Client: The target is a flavodoxin-like domain-containing protein from Actinomycetes.

Target sequence: MEPSHRRTERCLVAHESLFGNTRLVAEAVAAGIEESGIDTRVADVRDPRTGHPGPGTDLVVLAAPTHAFSLSRPDSRSDALRRGATGTPERGLREWLCRWLEEGGPTRPCVAVLDTRVTRVRRLPGASGRIARLLRAQGYRVLDEPTTFLVRDVEGPLVDGEVERAREWGHRLAEELTPAGAGPAGTRT

Starting minibinder: MLKEIIDKKEKFLKKMKKNPDFDKKDVKLVAEHFAEIIKKASKSSEKEQKKIYDDLKKEFGKI

Here is the predicted structure of the unmutated complex.
């Protein structure tokens, strides 16, 4: 049980999912990153045993559903629970992220951000934009733009093709991660 | 139901402007969304307005 178990995953996909749709997207993104040769773990931030990234982590992907155009809050999670969601009102990505940023660490992984939302609000603000602004303000390098994956209704299912699109996005994130030291935008030919 | 829809817009935008999750661009986008909804509702039957309002509650039910 020990051979490679001591190595820290290079990528952590940290997610909050109330109806399962964001978890499916997170798993698909992780599959794409793993297929590109980067060891990846998917973790539910609502599990009290889910820790924060260790020093060997090069990439953290943050995945959350959009609630009222932002990250969920205890009240919105309580409302979802009344509609059949899983979890507790007290635990979500907002709280996990705040604790991670408060604790800090000796190294700063790159980050990437996604949300899920219903199609009719696809062009409106969402959880990924909020997360990205927070992380940029803290000095994190955000790979790519915040990315949205669509559900047909609040409880799902995902729009056809979104799982494959999430897997493909994972491939792109892996490509952007290496080589991280390449010149800035506009210096390539 | 049109008055309730307008009241919902006003209450939400007021809270949104005070919420540090959102910047001015976010407020503008959501305000434009409400304007489209109100325009649709103004051309709709009372029954259709009720459905629009119920959908709004799902979108904005938690703040």
């Amino acid at each position: 049980m020990e051979p490679s178990h001591r190595r820290t995953e290079r990528c952590l996909v940290a997610h909050e999912s109330l109806f399962g749709n964001t978890r499916l997207v997170a798993e698909a993104v992780a599959a794409g990153i793993e297929e590109s040769g980067i060891d990846t773990r998917v973790a539910d931030v609502r599990d009290p045993r889910t820790g924060h990234p260790g020093p060997g982590t090069d990439l953290v992907v943050l995945a959350a559903p959009t609630h009222a155009f932002s990250l969920s809050r205890p009240d919105s999670r309580s409302d979802a629970l009344r509609r059949g969601a899983t979890g507790t009102p007290e635990r979500g990505l907002r709280e996990w992220l705040c604790r991670w940023l408060e604790e800090g660490g000796p190294t700063r992984p790159c980050v990437a951000v996604l949300d899920t939302r219903v199609t009719r609000v696809r062009r409106l603000p969402g959880a990924s934009g909020r997360i990205a602004r927070l992380l940029r303000a803290q000095g994190y390098r955000v790979l790519d733009e915040p990315t949205t994956f669509l559900v047909r209704d609040v409880e799902g299912p995902l729009v056809d093709g979104e799982v494959e699109r999430a897997r493909e996005w994972g491939h792109r994130l892996a490509e952007e991660l290496t080589p991280a030291g390449a010149g800035p935008a506009g210096t390539r030919t | 139901m049109l008055k309730e829809i307008i009241d919902k817009k006003e209450k939400f935008l007021k809270k949104m402007k005070k919420n540090p999750d959102f910047d001015k661009k976010d407020v503008k986008l959501v305000a434009e969304h409400f304007a489209e909804i109100i325009k649709k509702a103004s051309k709709s039957s009372e029954k259709e307005q009720k459905k629009i309002y119920d959908d709004l509650k799902k979108e904005f039910g938690k703040i």

Consultant: All structures and outcomes here are computed predictions, with nothing measured at the bench.

Client: What does L29→F do? L29, in the binder's second helix, rests against target P125.

Consultant: It ranks lower, so leucine stays. F29 only grazes target L124 and P125, which suggests that the rigid ring fits this spot less well than a smaller, branched side chain.

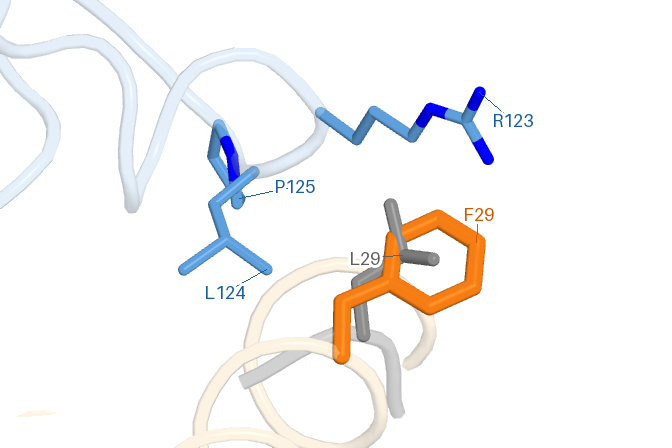
L29→F beside target R123, L124 and P125, with the old side chain gray, the new one orange and target residues blue. Throughout, dashed lines are the polar contacts of just the one model drawn; the text counts only contacts that most of the models share.

Client: And F12→L? That first-helix ring lies against target A68 and F69.

Consultant: The variant comes out far behind, with no reliable placement on the target. Leucine is still hydrophobic, so the ring's breadth or flat shape probably matters.

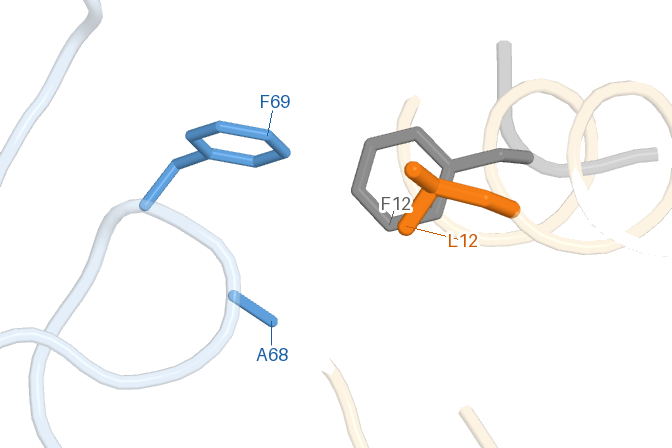
F12→L with target A68 and F69.

Client: Suppose we pair H33→N with E59→M. Binder H33, in helix 2, contacts target L124; E59, in helix 3, forms a salt bridge with target R120 and touches V121.

Consultant: Together they are predicted to be very harmful, and the binding mode becomes uncertain. Methionine cannot make a salt bridge, and asparagine offers less packing surface, but either could be responsible.

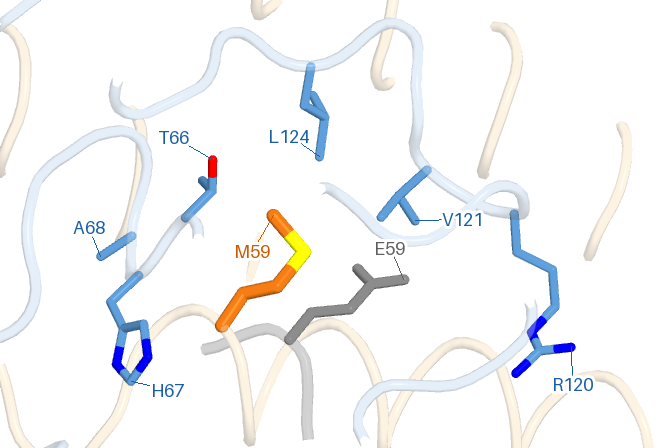
E59→M near target A68, R120, V121 and L124.

Client: How about D26→L with K62→L? D26, in helix 2, touches target P125 and pairs with R133. K62, in the binder's tail, contacts target D79 but sits near the like-charged R82.

Consultant: This ranks much lower, without a dependable pose. Losing the acid opposite R133 may outweigh any relief from repulsion, though the mutations cannot be judged separately.

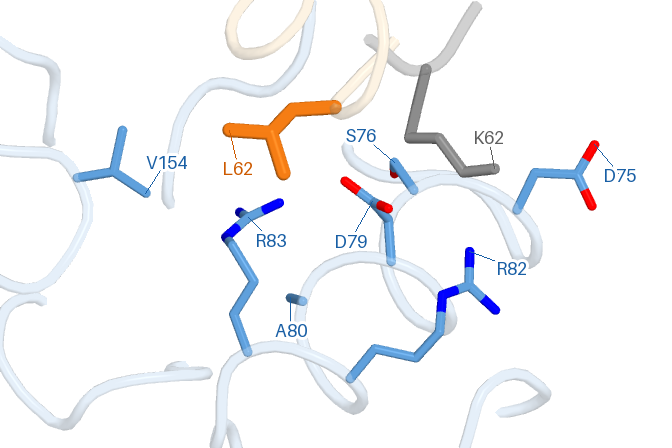
K62→L near target D79 and R82, with the variant overlaid on the earlier design's pose.

Client: What if P20→Y accompanies L29→F? Binder P20, in the loop after helix 1, just brushes target R130, while L29 meets target P125.

Consultant: The pair comes out behind, and its position on the target is unclear. L29→F is already unfavorable alone, so this says little about tyrosine beyond its failure to compensate.

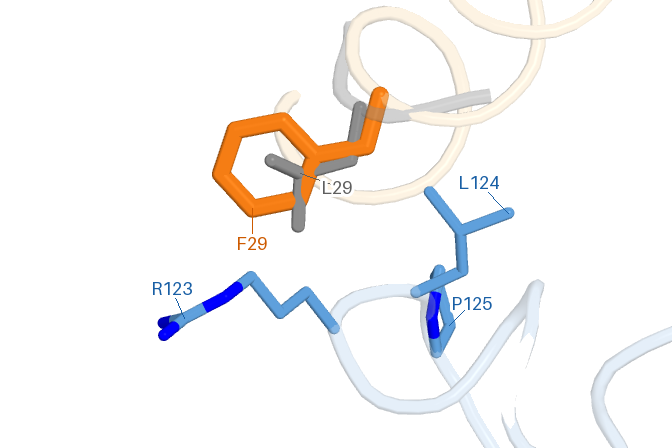
L29→F near target R123, L124 and P125.

Client: Take V30→S with K58→R. V30, in helix 2, nestles against target F69 and P125; K58, in helix 3, forms a salt bridge with target D153.

Consultant: The prediction puts it far behind and settles on no convincing pose. Arginine preserves the charge, whereas serine puts a small polar group in a hydrophobic contact. That makes V30→S the likelier culprit, though it is not isolated.

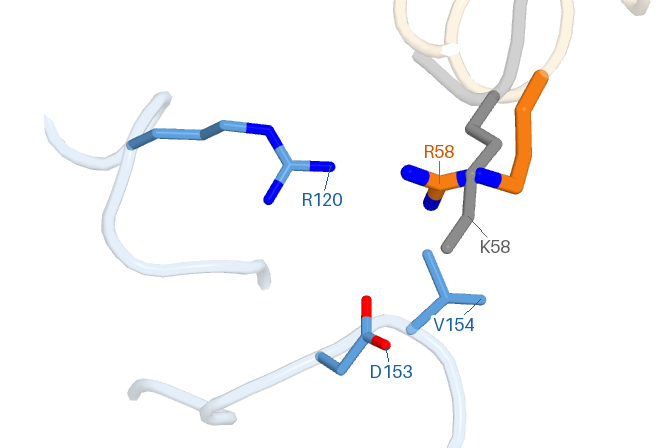
K58→R near target R120, D153 and V154, with the variant overlaid on the earlier design's pose.

Client: What about I37→E? This helix 2 residue has no consistent contact with the target.

Consultant: It ranks higher and becomes the working design. E37 makes no lasting contact either, so the interface does not explain the gain. An acid might suit the target's arginine-rich face at a distance, but that is speculation.

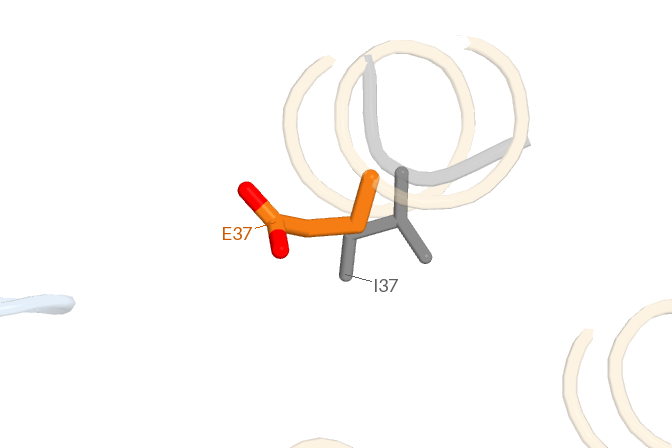
I37→E, with no target residue close enough to draw.

Client: Now F60→V, in helix 3. In the working design, F60 only skims target A68.

Consultant: It is predicted to be helpful and is carried forward. V60 lightly touches target A68 and F69. Binder E59 gains a backbone-to-backbone hydrogen bond with A68, and K58 meets target V154, while K62 loses contact with target D75. Removing bulk may let the helix settle closer.

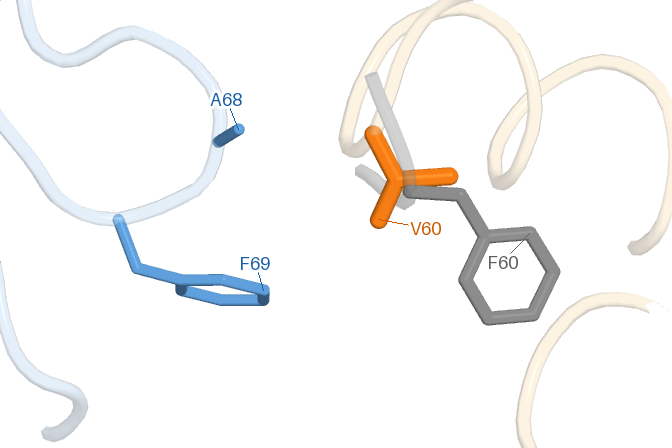
F60→V with target A68 and F69.

Client: How do F12→A and F22→I fare together? Binder F12 covers target A68 and F69, and the loop residue F22 lies against target F69 and S70.

Consultant: They rank far lower. A12 has no stable contact, I22 hardly reaches target A68, and binder N19 loses a hydrogen bond to target R73. Binder M16 and I63 pick up contacts with F69 and A68, respectively, but apparently cannot replace the rings.

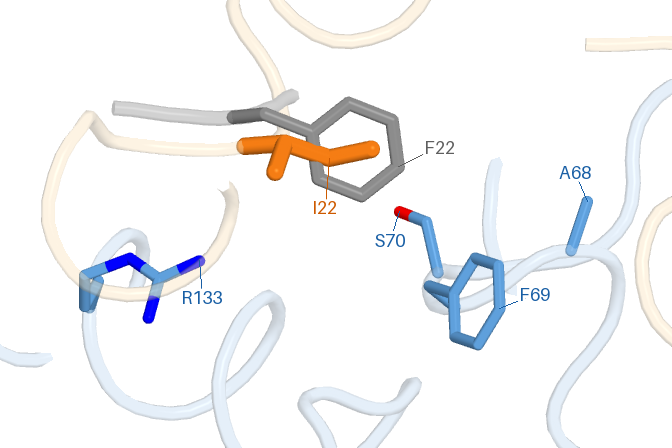
F22→I near target A68, F69, S70 and R133.

Client: Consider D26→N with D55→L. Binder D26 touches target P125 and bridges to R133; D55, in helix 3, is only just in contact with target R120.

Consultant: That combination is predicted to be strongly harmful. N26 keeps the P125 contact but loses the salt bridge, L55 still only grazes R120, and binder K58 leaves target V154. Asparagine is close to aspartate in shape, so the missing charge is a plausible cause, although L55 may contribute.

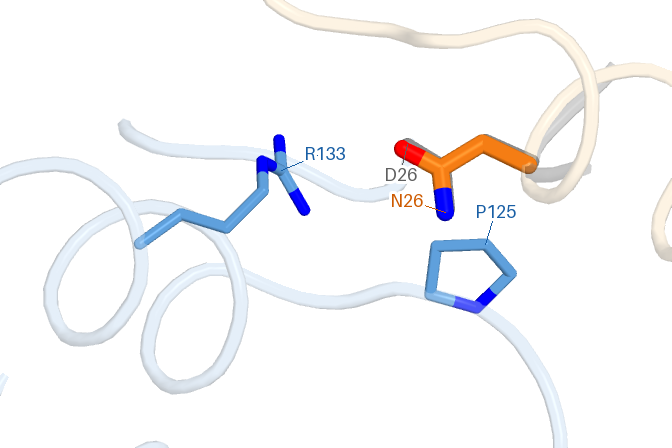
D26→N with target P125 and R133.

Client: And H33→F with K58→V? Binder H33 leans on target L124, and K58 on target V154.

Consultant: The variant comes out behind. F33 reaches target F69 and V121 as well as L124, and V58 still touches V154. Binder E59 and V60 gain packing, while F34 loses target F69. The extra contacts do not explain the drop; perhaps removing lysine near target D153 costs more than they provide.

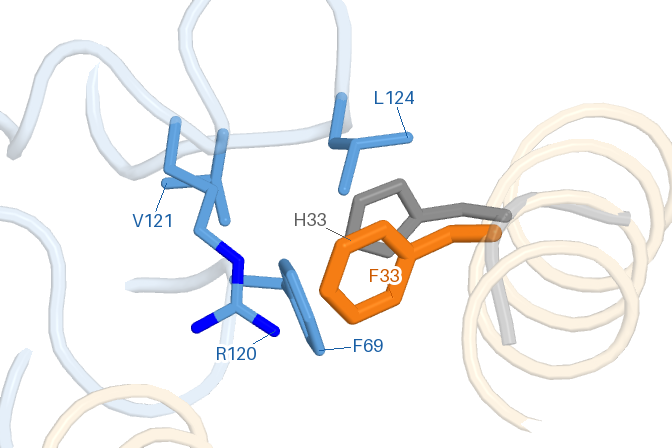
H33→F among target F69, R120, V121 and L124.

Client: What happens with F22→Y plus E59→D? Binder F22 contacts target F69 and S70. E59 packs against target R120 and V121, with a salt bridge to R120 and a backbone hydrogen bond to A68.

Consultant: This ranks higher, and both mutations enter the working design. Y22 keeps the ring's contacts and adds a hydrogen bond to A68's backbone. The shorter D59 gives up its packing but retains the salt bridge and backbone bond. Binder V60 settles against F69 as F34 leaves it. The new hydroxyl may explain the gain, but the credit cannot be divided.

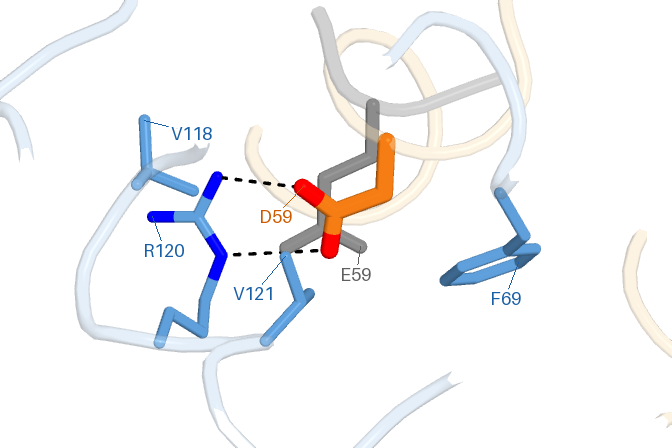
E59→D near target F69, V118, R120 and V121.

Client: Then D59→Y, replacing the acid that pairs with target R120 and bonds through its backbone to A68?

Consultant: It is predicted to be harmful, so aspartate stays. Y59 keeps the backbone bond and packs against target F69, V118 and V121, but the salt bridge goes. Binder E37 now pairs with R120, D55 stops packing against it, and F34 returns to F69. Charge seems more valuable here than added hydrophobic surface.

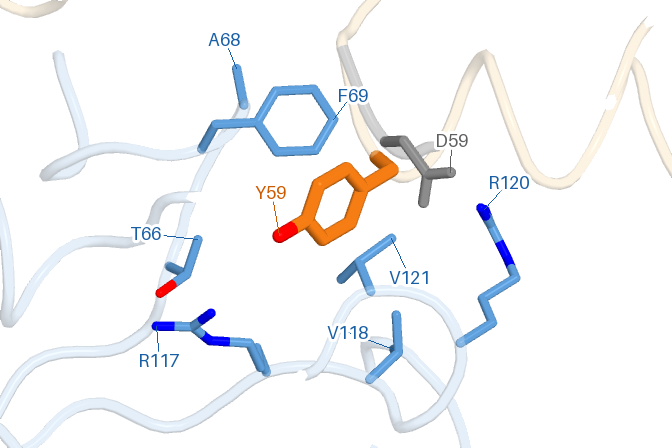
D59→Y near target A68, F69, V118, R120 and V121.

Client: What about H33→Y alone, where the histidine touches target L124?

Consultant: It is predicted to be harmless, but with no real gain it is not kept. Y33 contacts target V121 and L124, binder F34 meets target F69, and D55 gains a backbone hydrogen bond with target R120. The site appears to tolerate a larger ring without rewarding it.

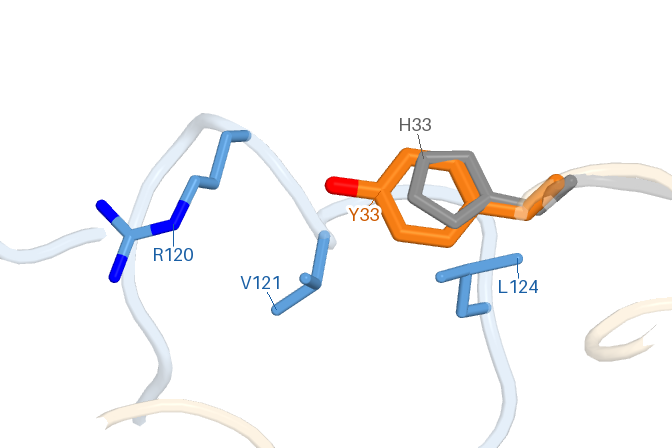
H33→Y with target R120, V121 and L124.

Client: And D55→N? Binder D55 now packs against target R120 and forms a salt bridge with it.

Consultant: It ranks about level, leaving the working design unchanged. N55 keeps the packing without the salt bridge. This charge may be dispensable because binder D59 also pairs with R120.

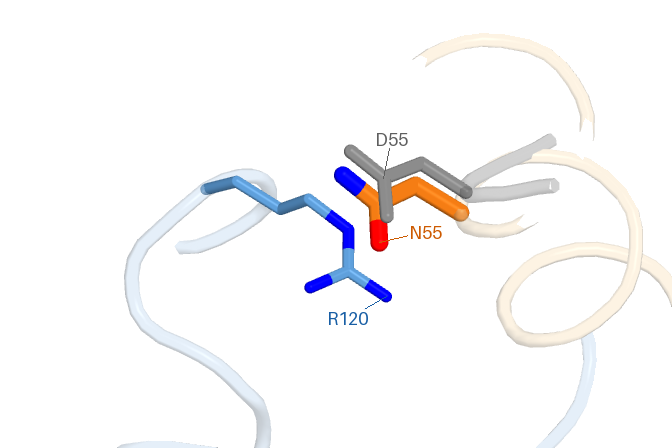
D55→N with target R120.

Client: What if H33→Y and D55→N are combined, changing the contacts with target L124 and R120 at once?

Consultant: It comes out roughly even and is not adopted. Y33 touches target F69, V121 and L124, while N55 packs against R120 and hydrogen-bonds to it, including through a backbone group. These interactions may simply offset what is lost.

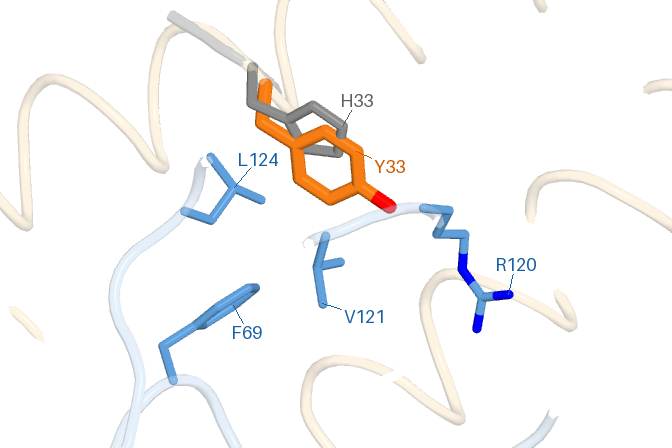
H33→Y among target F69, R120, V121 and L124.

Client: How does F12→H with V30→I do? Binder F12 sits against target A68 and F69, and V30 against target F69 and P125.

Consultant: It ranks much lower. H12 makes only glancing contact, whereas I30 keeps valine's partners. Binder F34 gains F69, but P20 loses a backbone hydrogen bond with target R130. The smaller, more polar ring at position 12 is the likelier cause, though isoleucine is not cleared.

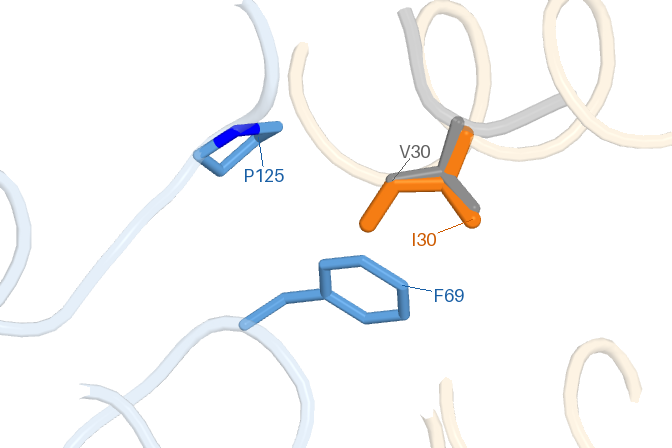
V30→I with target F69 and P125.

Client: And F12→I by itself, at that same contact with target A68 and F69?

Consultant: It comes out behind. I12 has no persistent target contact, and binder K58 loses target V154. Binder M16 and I63 take up contacts with F69 and A68, respectively. As with leucine, an aliphatic side chain seems unable to stand in for the ring.

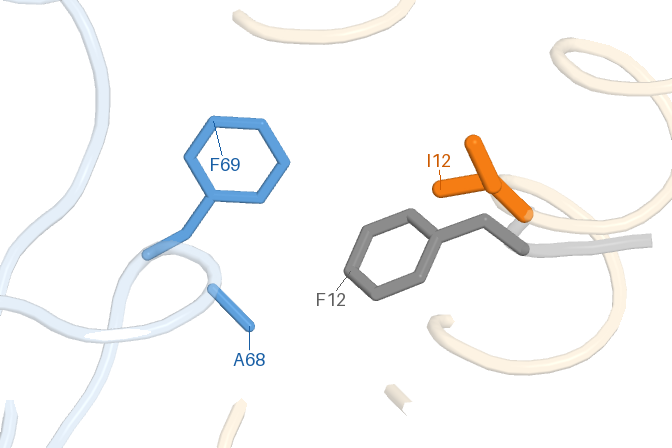
F12→I with target A68 and F69.

Client: Which design is best overall?

Consultant: The one carrying F22→Y, I37→E, E59→D and F60→V. It ranks far higher than the start, and its interface is predicted with confidence.

Its sequence: MLKEIIDKKEKFLKKMKKNPDYDKKDVKLVAEHFAEEIKKASKSSEKEQKKIYDDLKKDVGKI

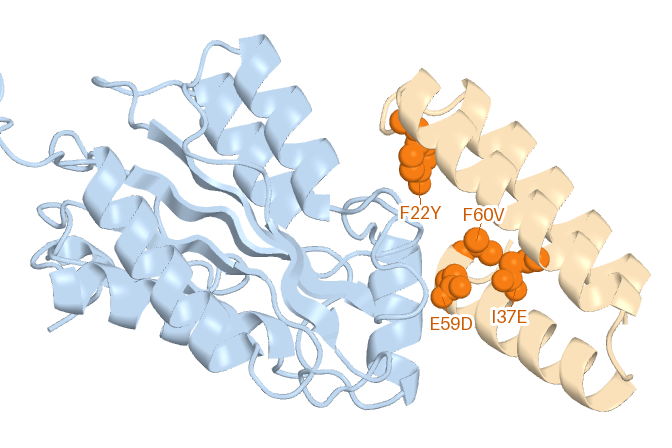
The final complex, with the target pale blue, the binder pale orange and side chains that differ from the start as orange spheres.

Client: So what does this target want from a binder?

Consultant: The predictions favor hydrophobic packing around the target's A68–S70 loop: phenylalanine at binder position 12, an aromatic such as tyrosine at 22, and compact valines at 30 and 60. Binder V30 and H33 also cover target P125 and L124, and position 33 tolerates tyrosine.

Around that patch, they favor acids facing arginines. Binder D21 pairs with target R73, R94 and R130, D23 and D26 with R133, and D59 with R120, while binder K58 complements target D153. The roles of D21 and D23 rest on modelled contacts alone, since neither is mutated. Binder position 55 can lose its charge, and glutamate is favored at 37 for unclear reasons.

The predictions argue against replacing F12 or putting phenylalanine at 29 or 60. They also disfavor trading the acid at 59 for a ring and, less certainly, neutralizing 26 or 58 or making 30 polar. Extra contacts alone do not reliably improve predicted binding.